How does a small protein hold on to a surface that is greasy in one place and charged in the next? On this target, strands display valine, alanine and tryptophan beside an arginine and a glutamate, and a run of basic residues lies close by. Greasy side chains want cover from water, while charged ones want a partner of opposite sign.

The target is a methyltransferase putative zinc binding domain-containing protein from unclassified Anderseniella, and the sequence shown may be one domain of it. The binder is a 93-residue minibinder. Structures and outcomes alike are computed, not measured: each effect reported here rests on how a structure prediction model scores the interface.

Target sequence: MYMETVQDICDRNAHLEVRCVPCTRSVDIPPSLIPGRIPRDLPIQLAAAHFVCSGCGGRQLVSALWDYRTAKGRGR

Starting binder, our first template: GFLFNFEALSNYGLSKKDKKNIKDILSKETLLKIKKEIKIKRFTVKHKIKGFLVLADYFEDDDGEYVKIWIIFKNKKGNLVAVPFPIPLEDID

Predicted starting complex, target first:
Amino acid sequence: MYMETVQDICDRNAHLEVRCVPCTRSVDIPPSLIPGRIPRDLPIQLAAAHFVCSGCGGRQLVSALWDYRTAKGRGR
Amino acid sequence: GFLFNFEALSNYGLSKKDKKNIKDILSKETLLKIKKEIKIKRFTVKHKIKGFLVLADYFEDDDGEYVKIWIIFKNKKGNLVAVPFPIPLEDID
Repeated sequence: MYMETVQDICDRNAHLEVRCVPCTRSVDIPPSLIPGRIPRDLPIQLAAAHFVCSGCGGRQLVSALWDYRTAKGRGR
Repeated sequence: GFLFNFEALSNYGLSKKDKKNIKDILSKETLLKIKKEIKIKRFTVKHKIKGFLVLADYFEDDDGEYVKIWIIFKNKKGNLVAVPFPIPLEDID
């Protein structure tokens, strides 16, 4: 079964969205700002492990590919 | 309409069981409830359904109004994982 990776975010020119579950806050990270230390073959769901919430200092984080163009495709 | 096409789920390597649970969670009834709540409260909507945490946010841009839904669960290894669903509000009818 295919799993999307950090490289897929870069290939699609999408964003890596990282969200703190307790705080509900999130940040959208464009491909150029994804830290180079994060392996590009890493499954997107595991990318959150490389971050810490700036609000609570916690690590209960999730990550996903976010592509606003896919959500808007009906109107384009 | 929109709920009948879950092909975006294949991009996240989900099992057939997980896909079924997500489809059940994102039922028309659930989406209508979220749409109603988001219009009233304008903050993150939280639900727990079948062991999944469902977070929904309202956002709006030049192209319209959307709800961003995150379905969050722990995988077999205990890691939190999420599947995002951006849904135009007009598609929830």

In the starting model, binder Trp70, on a strand, covers target Val62 and Ala64 between Glu17 and Arg19. Binder Asp57 pairs with target Arg19, and binder Asp61 and Asp63 pair with target Lys72. Each mutant below changes the current template, meaning the best-predicted design so far.

## Mutant 1: Thr44 and Tyr66

Q: Would the mutant with Thr44 to Arg, in a loop, and Tyr66 to Phe, on a strand, be preferred over the template for engaging the target?

A: No, the template is predicted to bind better. Thr44 packs on target Thr24. Arg44 still does, and adds packing on Arg25 and a side-chain hydrogen bond to the backbone of Thr24, but it also comes close to target Arg19. Two positive charges repel, which may outweigh the gains. Phe66 packs on target Ala71 where Tyr66 packed on Lys72, and its share of the loss is unknown. The template stays as it was.

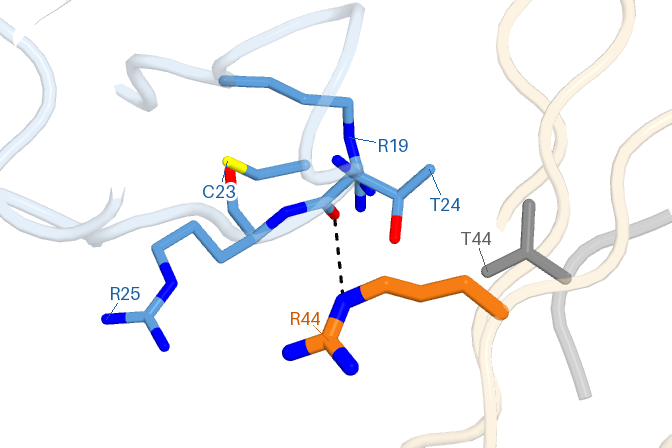
Thr44 to Arg beside target Arg19, Cys23, Thr24 and Arg25, with the old side chain gray, the new one orange and the target's residues blue. Each close-up shows one of several predicted models, with close polar atoms joined by dashes; the text follows the consensus of the predictions, so the two can differ.

## Mutant 2: Asn11, Gly13 and Asp61

Q: Rate Asn11 to Ser and Gly13 to Ile, both in a loop, with Asp61 to Glu on a strand: helps, hurts, or neutral?

A: Helps, by prediction, and all three mutations enter the template. The mutated positions do not explain it. Ser11 loses the packing of Asn11 on target Glu4, Ile13 only grazes Gln45 where Gly13 grazed Met1, and Glu61 packs on Tyr68 instead of pairing with Lys72. But the binder shifts, and there are gains elsewhere: Leu9 packs on target Thr70, Leu55 on Thr24 and Leu80 on Val62. Leu80 gives up Gln60 and Val81 gives up Gln45. The better pose may be what counts, though no single mutation can be credited.

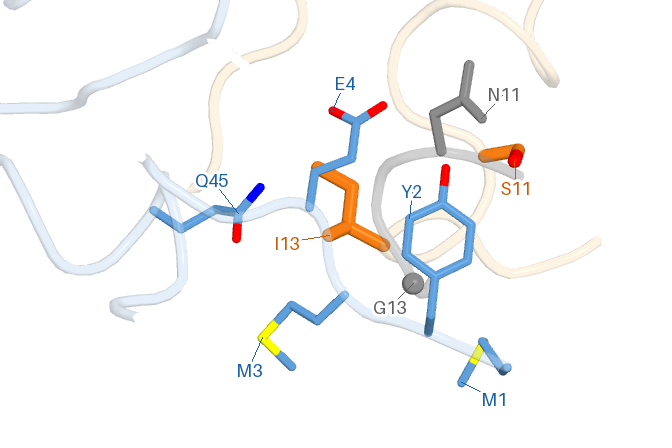
Asn11 to Ser and Gly13 to Ile, near target Met1, Tyr2, Met3, Glu4 and Gln45.

## Mutant 3: Leu9, Leu53 and Pro86

Q: What's the binding verdict on Leu9 to Val, in a loop, with Leu53 to Thr and Pro86 to Leu, both on strands?

A: Favorable: stronger binding is predicted, and the three mutations join the template. Leu86 keeps Pro86's packing on target Trp66 and Ala71 but not on Tyr68. Val9 loses Thr70 and only grazes Gln45, while residue 53 skims Val21 before and after. The binder shifts again. Ser10 now packs on target Met3, and Ile13 and Asn79 on Leu46, while Glu61 leaves Tyr68, Lys68 no longer packs on Glu17 and Pro88 leaves Ala71. The new greasy contact at Leu46 may help, but the mutations are not separated.

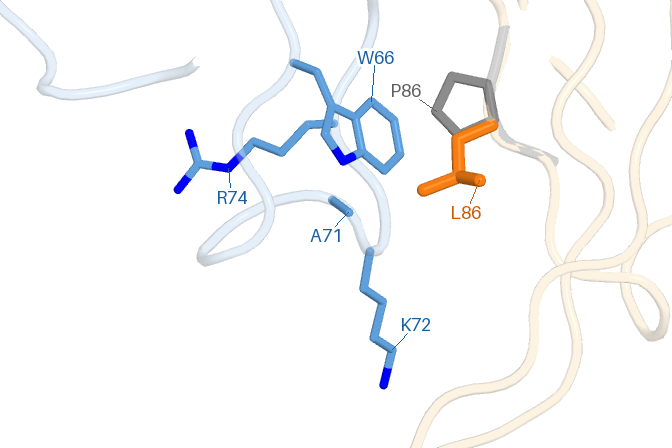
Pro86 to Leu near target Trp66, Ala71, Lys72 and Arg74, with the old binder laid onto the new pose.

## Mutant 4: Asp63 and Trp70

Q: Would the mutant with Asp63 to His, in a loop, and Trp70 to Asp, mid-strand, be preferred over the template?

A: No, the template is predicted to bind far better. Trp70 packs on target Glu17, Arg19, Val62, Ser63 and Ala64. Asp70 forms a salt bridge with Arg19 but sits near the like charge of Glu17 and covers none of the greasy residues. A small acid is a poor substitute for a broad aromatic here, which probably matters. His63 also loses Asp63's salt bridge with Lys72, so the blame may be shared. The template is unchanged.

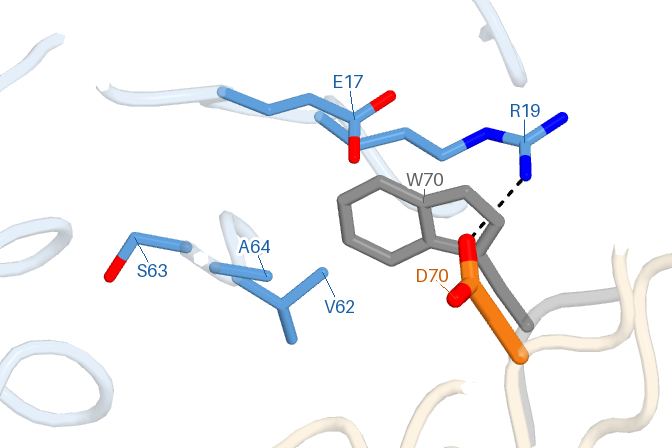
Trp70 to Asp among target Glu17, Arg19, Val62, Ser63 and Ala64.

## Mutant 5: Trp70 and Leu80

Q: Rate Trp70 to Tyr with Leu80 to Met, both on strands: helps, hurts, or neutral?

A: Hurts, and by a large predicted margin, so the template stands. Tyr70 is still aromatic and gains a hydrogen bond to target Glu17. It packs on Arg19 and Val62 but no longer on Ser63 or Ala64. The smaller side chain may simply cover too little. Met80 keeps Leu80's packing on target Gln60 and Val62, so the contacts show no fault there, though the pair was not separated.

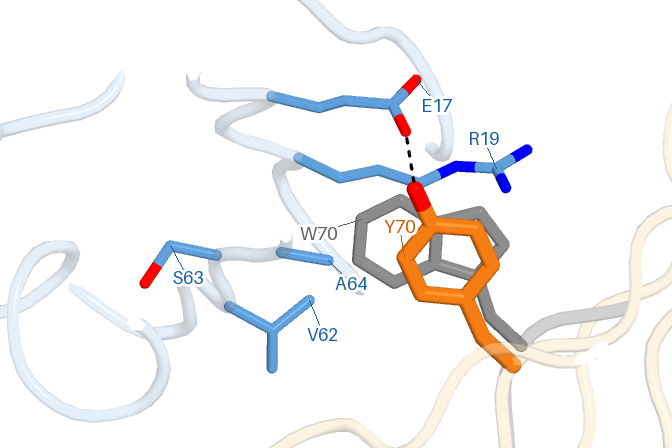
Trp70 to Tyr, with target Glu17, Arg19, Val62, Ser63 and Ala64.

## Mutant 6: Ala8, Phe43 and Pro84

Q: What's the binding verdict on Ala8 to Ile and Phe43 to Lys, both in loops, with Pro84 to Val on a strand?

A: Indifferent: no real change is predicted, and the template is kept. Ile8 loses Ala8's packing on target Glu4, and Val84 only grazes Ala64, where Pro84 packed. Position 43 has no steady contact either way. The binder shifts, and Ser10 and Ile13 leave target Met3 and Leu46. Those losses would suggest a weaker mutant, so the contacts do not explain the even result.

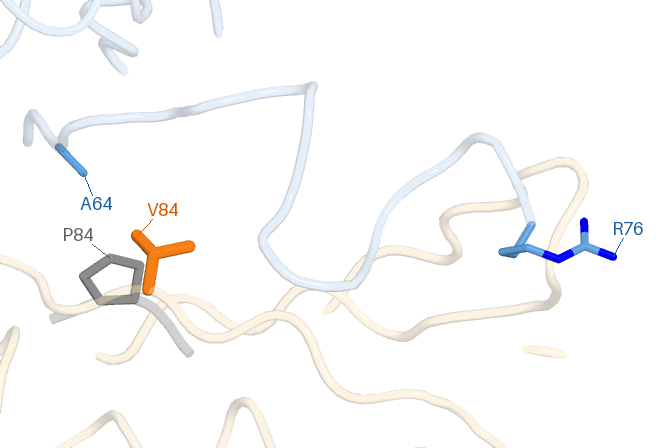
Pro84 to Val near target Ala64 and Arg76.

## Mutant 7: Val9 and Phe59

Q: Would the mutant with Val9 to Thr, in a loop, and Phe59 to Leu, on a strand, be preferred over the template?

A: Yes, it is predicted to bind better, and both mutations are carried forward. Phe59 has no steady contact in the template, whereas Leu59 packs on target Trp66, greasy against greasy. Nearby, binder Asp62 gains a salt bridge with target Arg76. Residue 9 grazes Gln45 before and after. The new contacts fit the gain, but the two mutations came together.

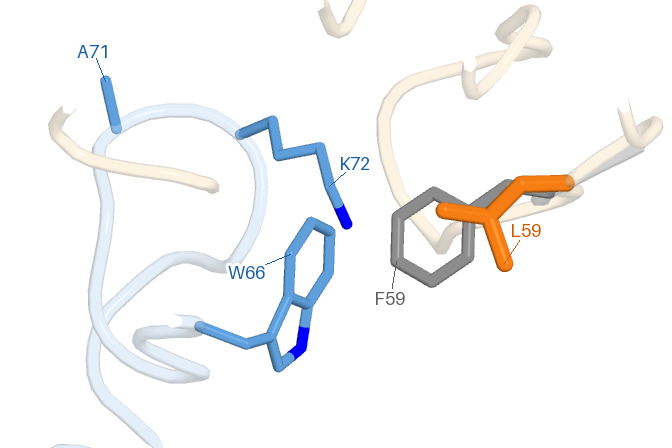
Phe59 to Leu beside target Trp66, Ala71 and Lys72.

## Mutant 8: Phe2, Lys46 and Tyr66

Q: Rate Phe2 to Asn, in a loop, with Lys46 to Leu and Tyr66 to Asp, both on strands: helps, hurts, or neutral?

A: Hurts, with a large predicted loss; the template remains. Phe2 packs on target Ala64 and Trp66, and Asn2 touches nothing steadily. A polar side chain is a weak match for that greasy pair, a likely part of the cost. Asp66 trades Tyr66's packing on Lys72 for a salt bridge with Arg74, and Asp63 gains a hydrogen bond to Arg74's backbone. Leu46 loses a faint touch on Val21. As the binder shifts, Ile13 leaves Gln45 and Leu46, and Thr44 loses its hydrogen bond to Arg19.

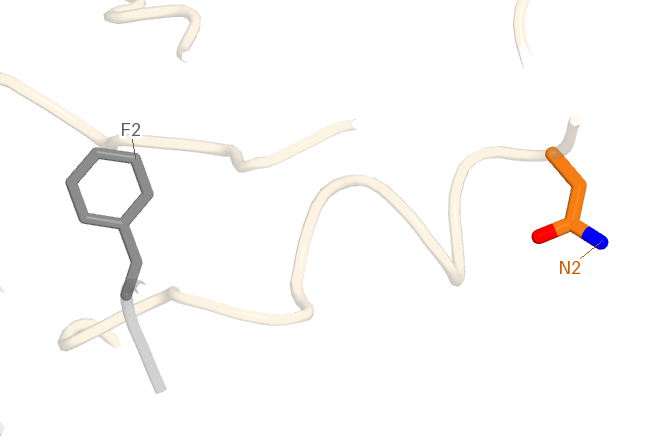
Phe2 to Asn, with the old binder laid onto the new pose and no target residue close enough to be drawn.

## Mutant 9: Phe4 and Ala8

Q: What's the binding verdict on Phe4 to Met with Ala8 to Glu, both in the loop near the binder's start?

A: Unfavorable: weaker binding is predicted, and the template holds. The direct changes are modest. Phe4 grazes target Glu4 and Gln45, while Met4 reaches neither; Ala8 packs on Tyr2, which Glu8 only grazes. Farther off, the salt bridge between binder Asp62 and target Arg76 disappears. Losing that pairing of opposite charges may contribute.

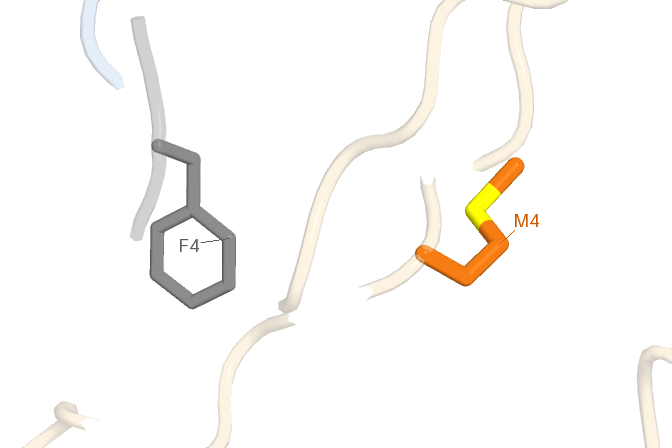
Phe4 to Met, with the old binder laid onto the new pose and no target residue close enough to be drawn.

## Mutant 10: Gly1 and Trp70

Q: Would the mutant with Gly1 to Arg, at the very start of the chain, and Trp70 to Tyr be preferred over the template?

A: No, the template is predicted to bind far better. Tyr70 again gains a hydrogen bond to target Glu17 and again loses Ser63 and Ala64, consistent with a side chain too small for the patch. Gly1 joins target Asp67 backbone to backbone, and Arg1 loses that bond, so it may share the blame. Ile13's packing on Gln45 and Leu46 and the Asp62 salt bridge with Arg76 go too. Nothing is carried forward.

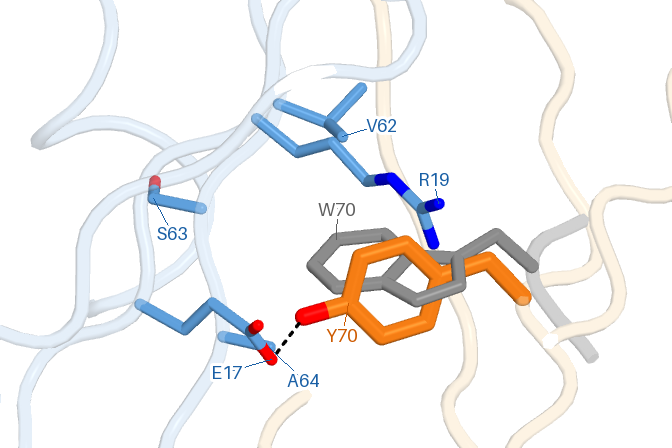
Trp70 to Tyr, seen with target Glu17, Arg19, Val62, Ser63 and Ala64.

## Mutant 11: Asp62 and Lys68

Q: Rate Asp62 to Glu, in a loop, with Lys68 to Ala on a strand: helps, hurts, or neutral?

A: Hurts, by a large predicted margin, and the template stays. In it, Asp62 pairs with target Arg76, while Lys68 pairs with Glu17 and packs on Trp66. The mutant's modelled pose is too uncertain for its contacts to be read. Glu62 keeps the negative charge, but Ala68 has no charge to offer Glu17, a plausible though unisolated cause.

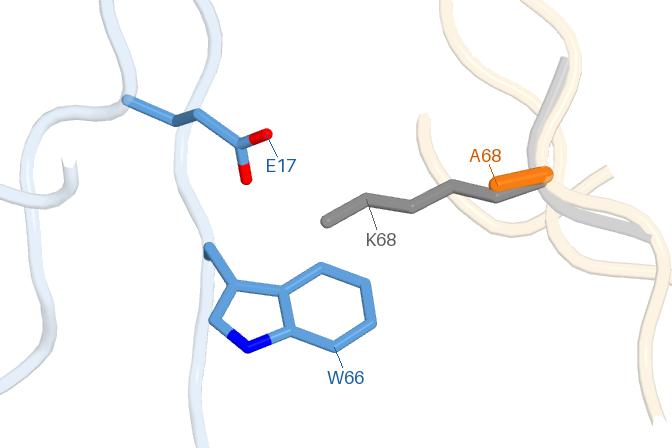
Lys68 to Ala near target Glu17 and Trp66, with the mutant laid onto the earlier design's pose.

## Mutant 12: Ile13, Thr44 and Val81

Q: What's the binding verdict on Ile13 to Leu and Thr44 to Gln, both in loops, with Val81 to Phe on a strand?

A: Unfavorable: much weaker binding is predicted, so the template is kept. Leu13 holds target Gln45 but swaps Leu46 for Met3. Gln44 hydrogen-bonds to Thr24, including its backbone, but loses Thr44's bond to Arg19. Phe81 packs on Gln45 just as Val81 did. Elsewhere the Asp62 salt bridge with Arg76 is lost, as is packing by Asn79 on Leu46 and Leu80 on Val62. These scattered losses fit the result without singling out a mutation.

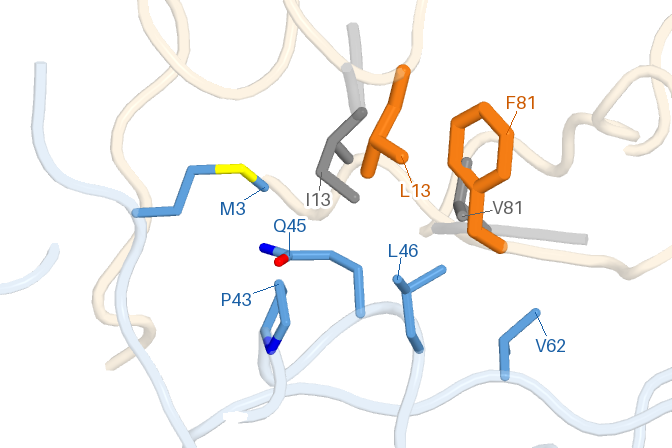
Ile13 to Leu and Val81 to Phe, near target Met3, Pro43, Gln45, Leu46 and Val62.

## Mutant 13: Ala8, Leu59 and Lys68

Q: Would the mutant with Ala8 to Ile, in a loop, and Leu59 to Phe and Lys68 to Met, both on strands, be preferred over the template?

A: No, the template is predicted to bind far better. It has Ala8 on target Tyr2, Leu59 on Trp66, and Lys68 on Trp66 with a salt bridge to Glu17. The mutant has no dependable pose, so its new contacts are unknown. Met68 is uncharged and cannot pair with Glu17, which may matter, but Phe59 and Ile8 arrive with it.

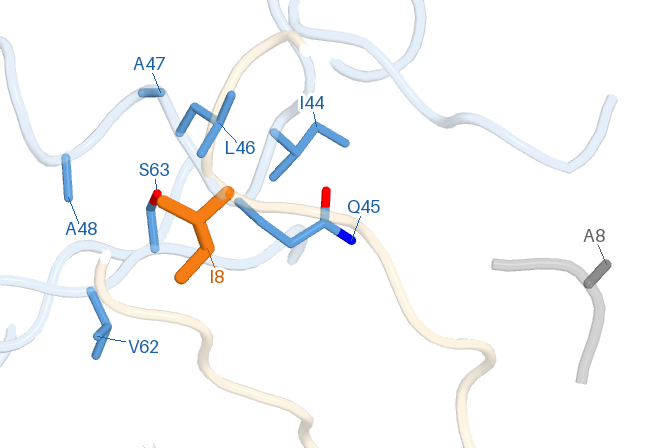
Ala8 to Ile, laid onto the earlier design's pose, near target Ile44, Gln45, Leu46, Ala47, Ala48, Val62 and Ser63.

## Mutant 14: Glu61, Ala82 and Leu86

Q: Rate Glu61 to Ser, Ala82 to Val and Leu86 to Glu, all on strands: helps, hurts, or neutral?

A: Hurts, and the predicted drop is large; the template is unchanged. There, Glu61 packs on target Lys72, Ala82 on Val62 and Leu86 on Trp66. The mutant's pose is again too uncertain to interpret. Putting a charged side chain where a greasy one met Trp66 is a likely problem, though the three mutations are not separated.

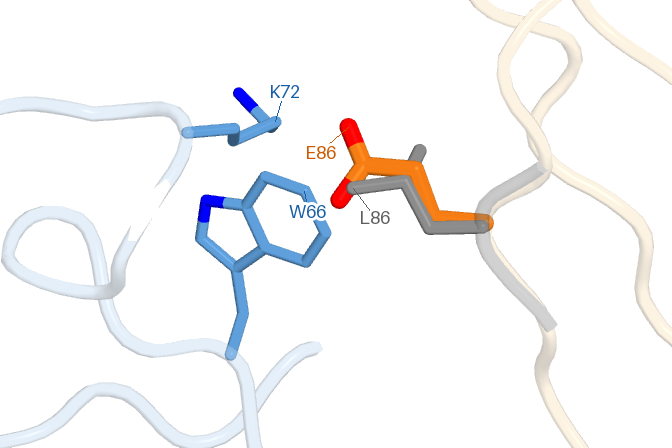
Leu86 to Glu near target Trp66 and Lys72, with the mutant laid onto the earlier design's pose.

## Mutant 15: Gly1 and Ala82

Q: What's the binding verdict on Gly1 to Asp, at the chain's start, with Ala82 to Ser on a strand?

A: Unfavorable: much weaker binding is predicted, and the template stays. Ser82 keeps Ala82's packing on target Val62 and adds a hydrogen bond to the backbone of Ser63. Asp1, like Arg1 before it, loses the backbone bond with Asp67, and the Asp62 salt bridge with Arg76 goes too. Perhaps any side chain at position 1 disturbs that bond, but such losses hardly account for so large a drop.

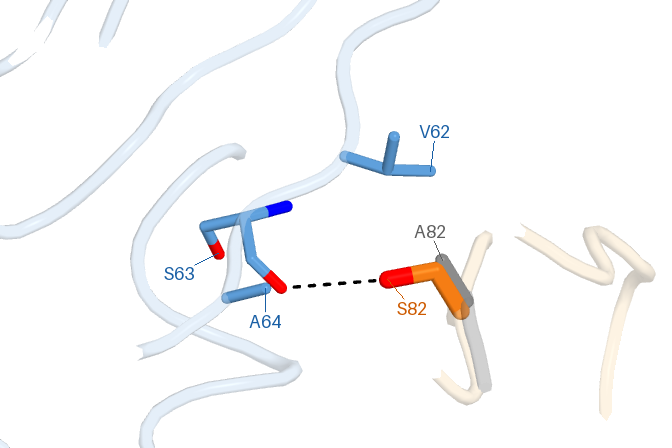
Ala82 to Ser beside target Val62, Ser63 and Ala64.

## Mutant 16: Thr44, Glu61 and Leu80

Q: Would the mutant with Thr44 to Ile, in a loop, and Glu61 to Pro and Leu80 to Met, both on strands, be preferred over the template?

A: No, the template is predicted to bind far better. Ile44 still packs on target Thr24, but its greasy side chain cannot replace Thr44's hydrogen bond to Arg19, a likely part of the cost. Pro61 packs on Ala71 instead of Lys72, and Met80 matches Leu80's contacts. Ser10 gains a backbone bond with Tyr2, while Asp62 loses Arg76, Tyr66 loses Lys72 and Trp70 loses Ser63. No mutation is kept.

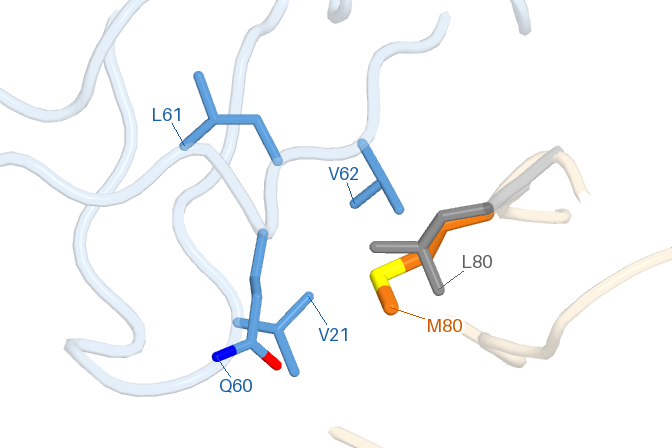
Leu80 to Met near target Val21, Gln60, Leu61 and Val62.

## Mutant 17: Leu55, Tyr66 and Ile72

Q: Rate Leu55 to Trp, Tyr66 to Gln and Ile72 to Trp, all on strands: helps, hurts, or neutral?

A: Hurts, with a large predicted loss, so the template stands. Trp55 keeps target Arg19 and adds Val21 and Val62 but leaves Thr24. Trp72 holds Val21 and loses Val62, and Gln66 loses Lys72 altogether. Thr44's packing on Thr24, the Asp62 salt bridge with Arg76 and Trp70's packing on Ser63 also go. Two bulky side chains may crowd a surface that smaller ones fitted.

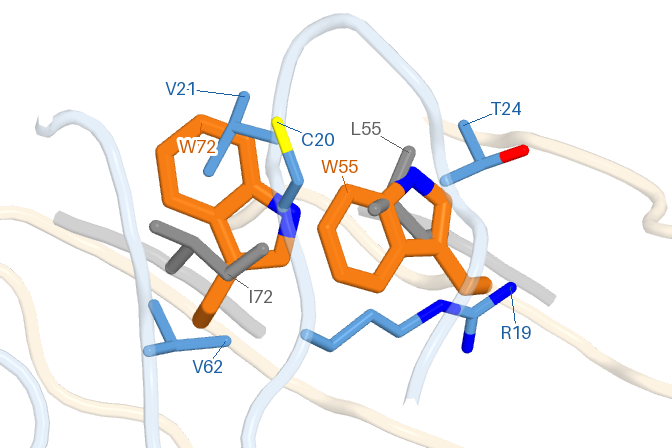
Leu55 to Trp and Ile72 to Trp, among target Arg19, Cys20, Val21, Thr24 and Val62.

## Mutant 18: Gly1 and Ser10

Q: What's the binding verdict on Gly1 to Asn with Ser10 to Tyr, both in the loop at the binder's start?

A: Unfavorable: weaker binding is predicted, and the template is retained. Tyr10 packs on target Gln45, where Ser10 only grazed Tyr2 and Met3, and Tyr12 gains Pro43. Against that, Asn1 loses the backbone bond with Asp67, Ile13 leaves Leu46 and Asp62 loses Arg76. The losses may outweigh the gains, with neither mutation isolated.

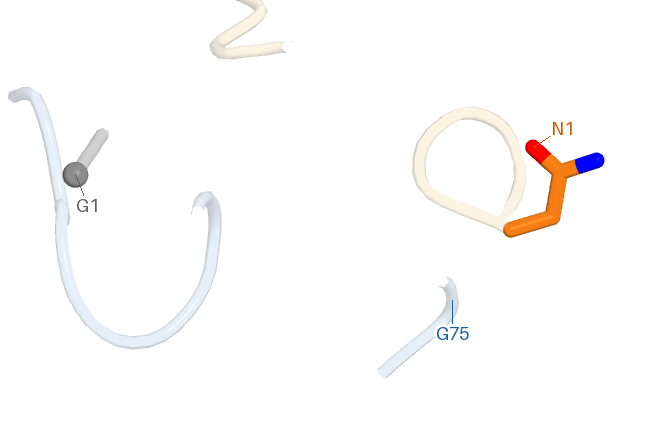
Gly1 to Asn near target Gly75, with the old binder laid onto the new pose.

## What this target wants

The best-predicted design is therefore the template set by mutant 7. Relative to the start it carries Leu9 to Thr, Asn11 to Ser, Gly13 to Ile, Leu53 to Thr, Phe59 to Leu, Asp61 to Glu and Pro86 to Leu, and it is predicted to bind far better.

Final binder: GFLFNFEATSSYILSKKDKKNIKDILSKETLLKIKKEIKIKRFTVKHKIKGFTVLADYLEEDDGEYVKIWIIFKNKKGNLVAVPFLIPLEDID

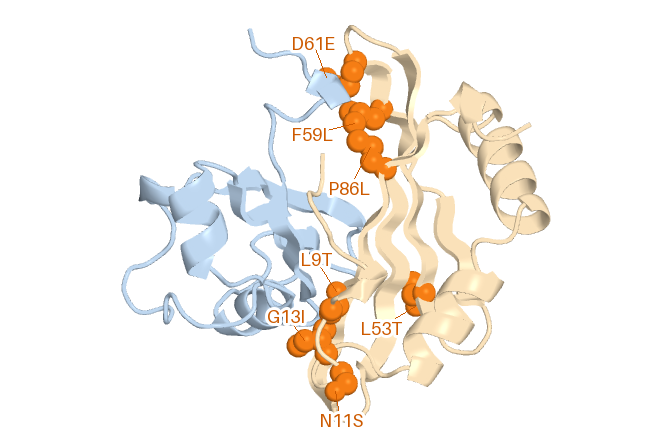
The whole final complex, with the target pale blue, the binder pale orange and the side chains that differ from the start shown as orange spheres.

What do the predictions favor? At the center, a broad aromatic: Trp70 spans target Val62 and Ala64 between Glu17 and Arg19, and all three mutants that replaced it, with Asp once and Tyr twice, fell far behind, though always with a second mutation. Around target Trp66 they favor greasy side chains, Phe2, Leu59 and Leu86, with Lys68 alongside to pair with Glu17. Both mutants without that lysine lost heavily and had no dependable pose.

Charge should be matched by sign. Binder Asp57 faces target Arg19, and Asp62 faces Arg76, a salt bridge missing from many of the weaker mutants. At position 44, a small side chain that can hydrogen-bond suits Arg19 and Thr24; Arg, Gln and Ile all came with losses. At position 66, Tyr against Lys72 outlasted Phe, Asp and Gln. Gly1 also looks worth keeping, since Arg, Asp and Asn each lost its backbone bond with Asp67.

So avoid shrinking or charging the greasy center, placing positive charge beside Arg19, and adding bulk at positions 55 and 72 together. Hold these lessons with some doubt, because every mutant combined mutations. There also seems to be some slack: changing positions 8, 43 and 84 together made no real predicted difference, at least in the template of that moment.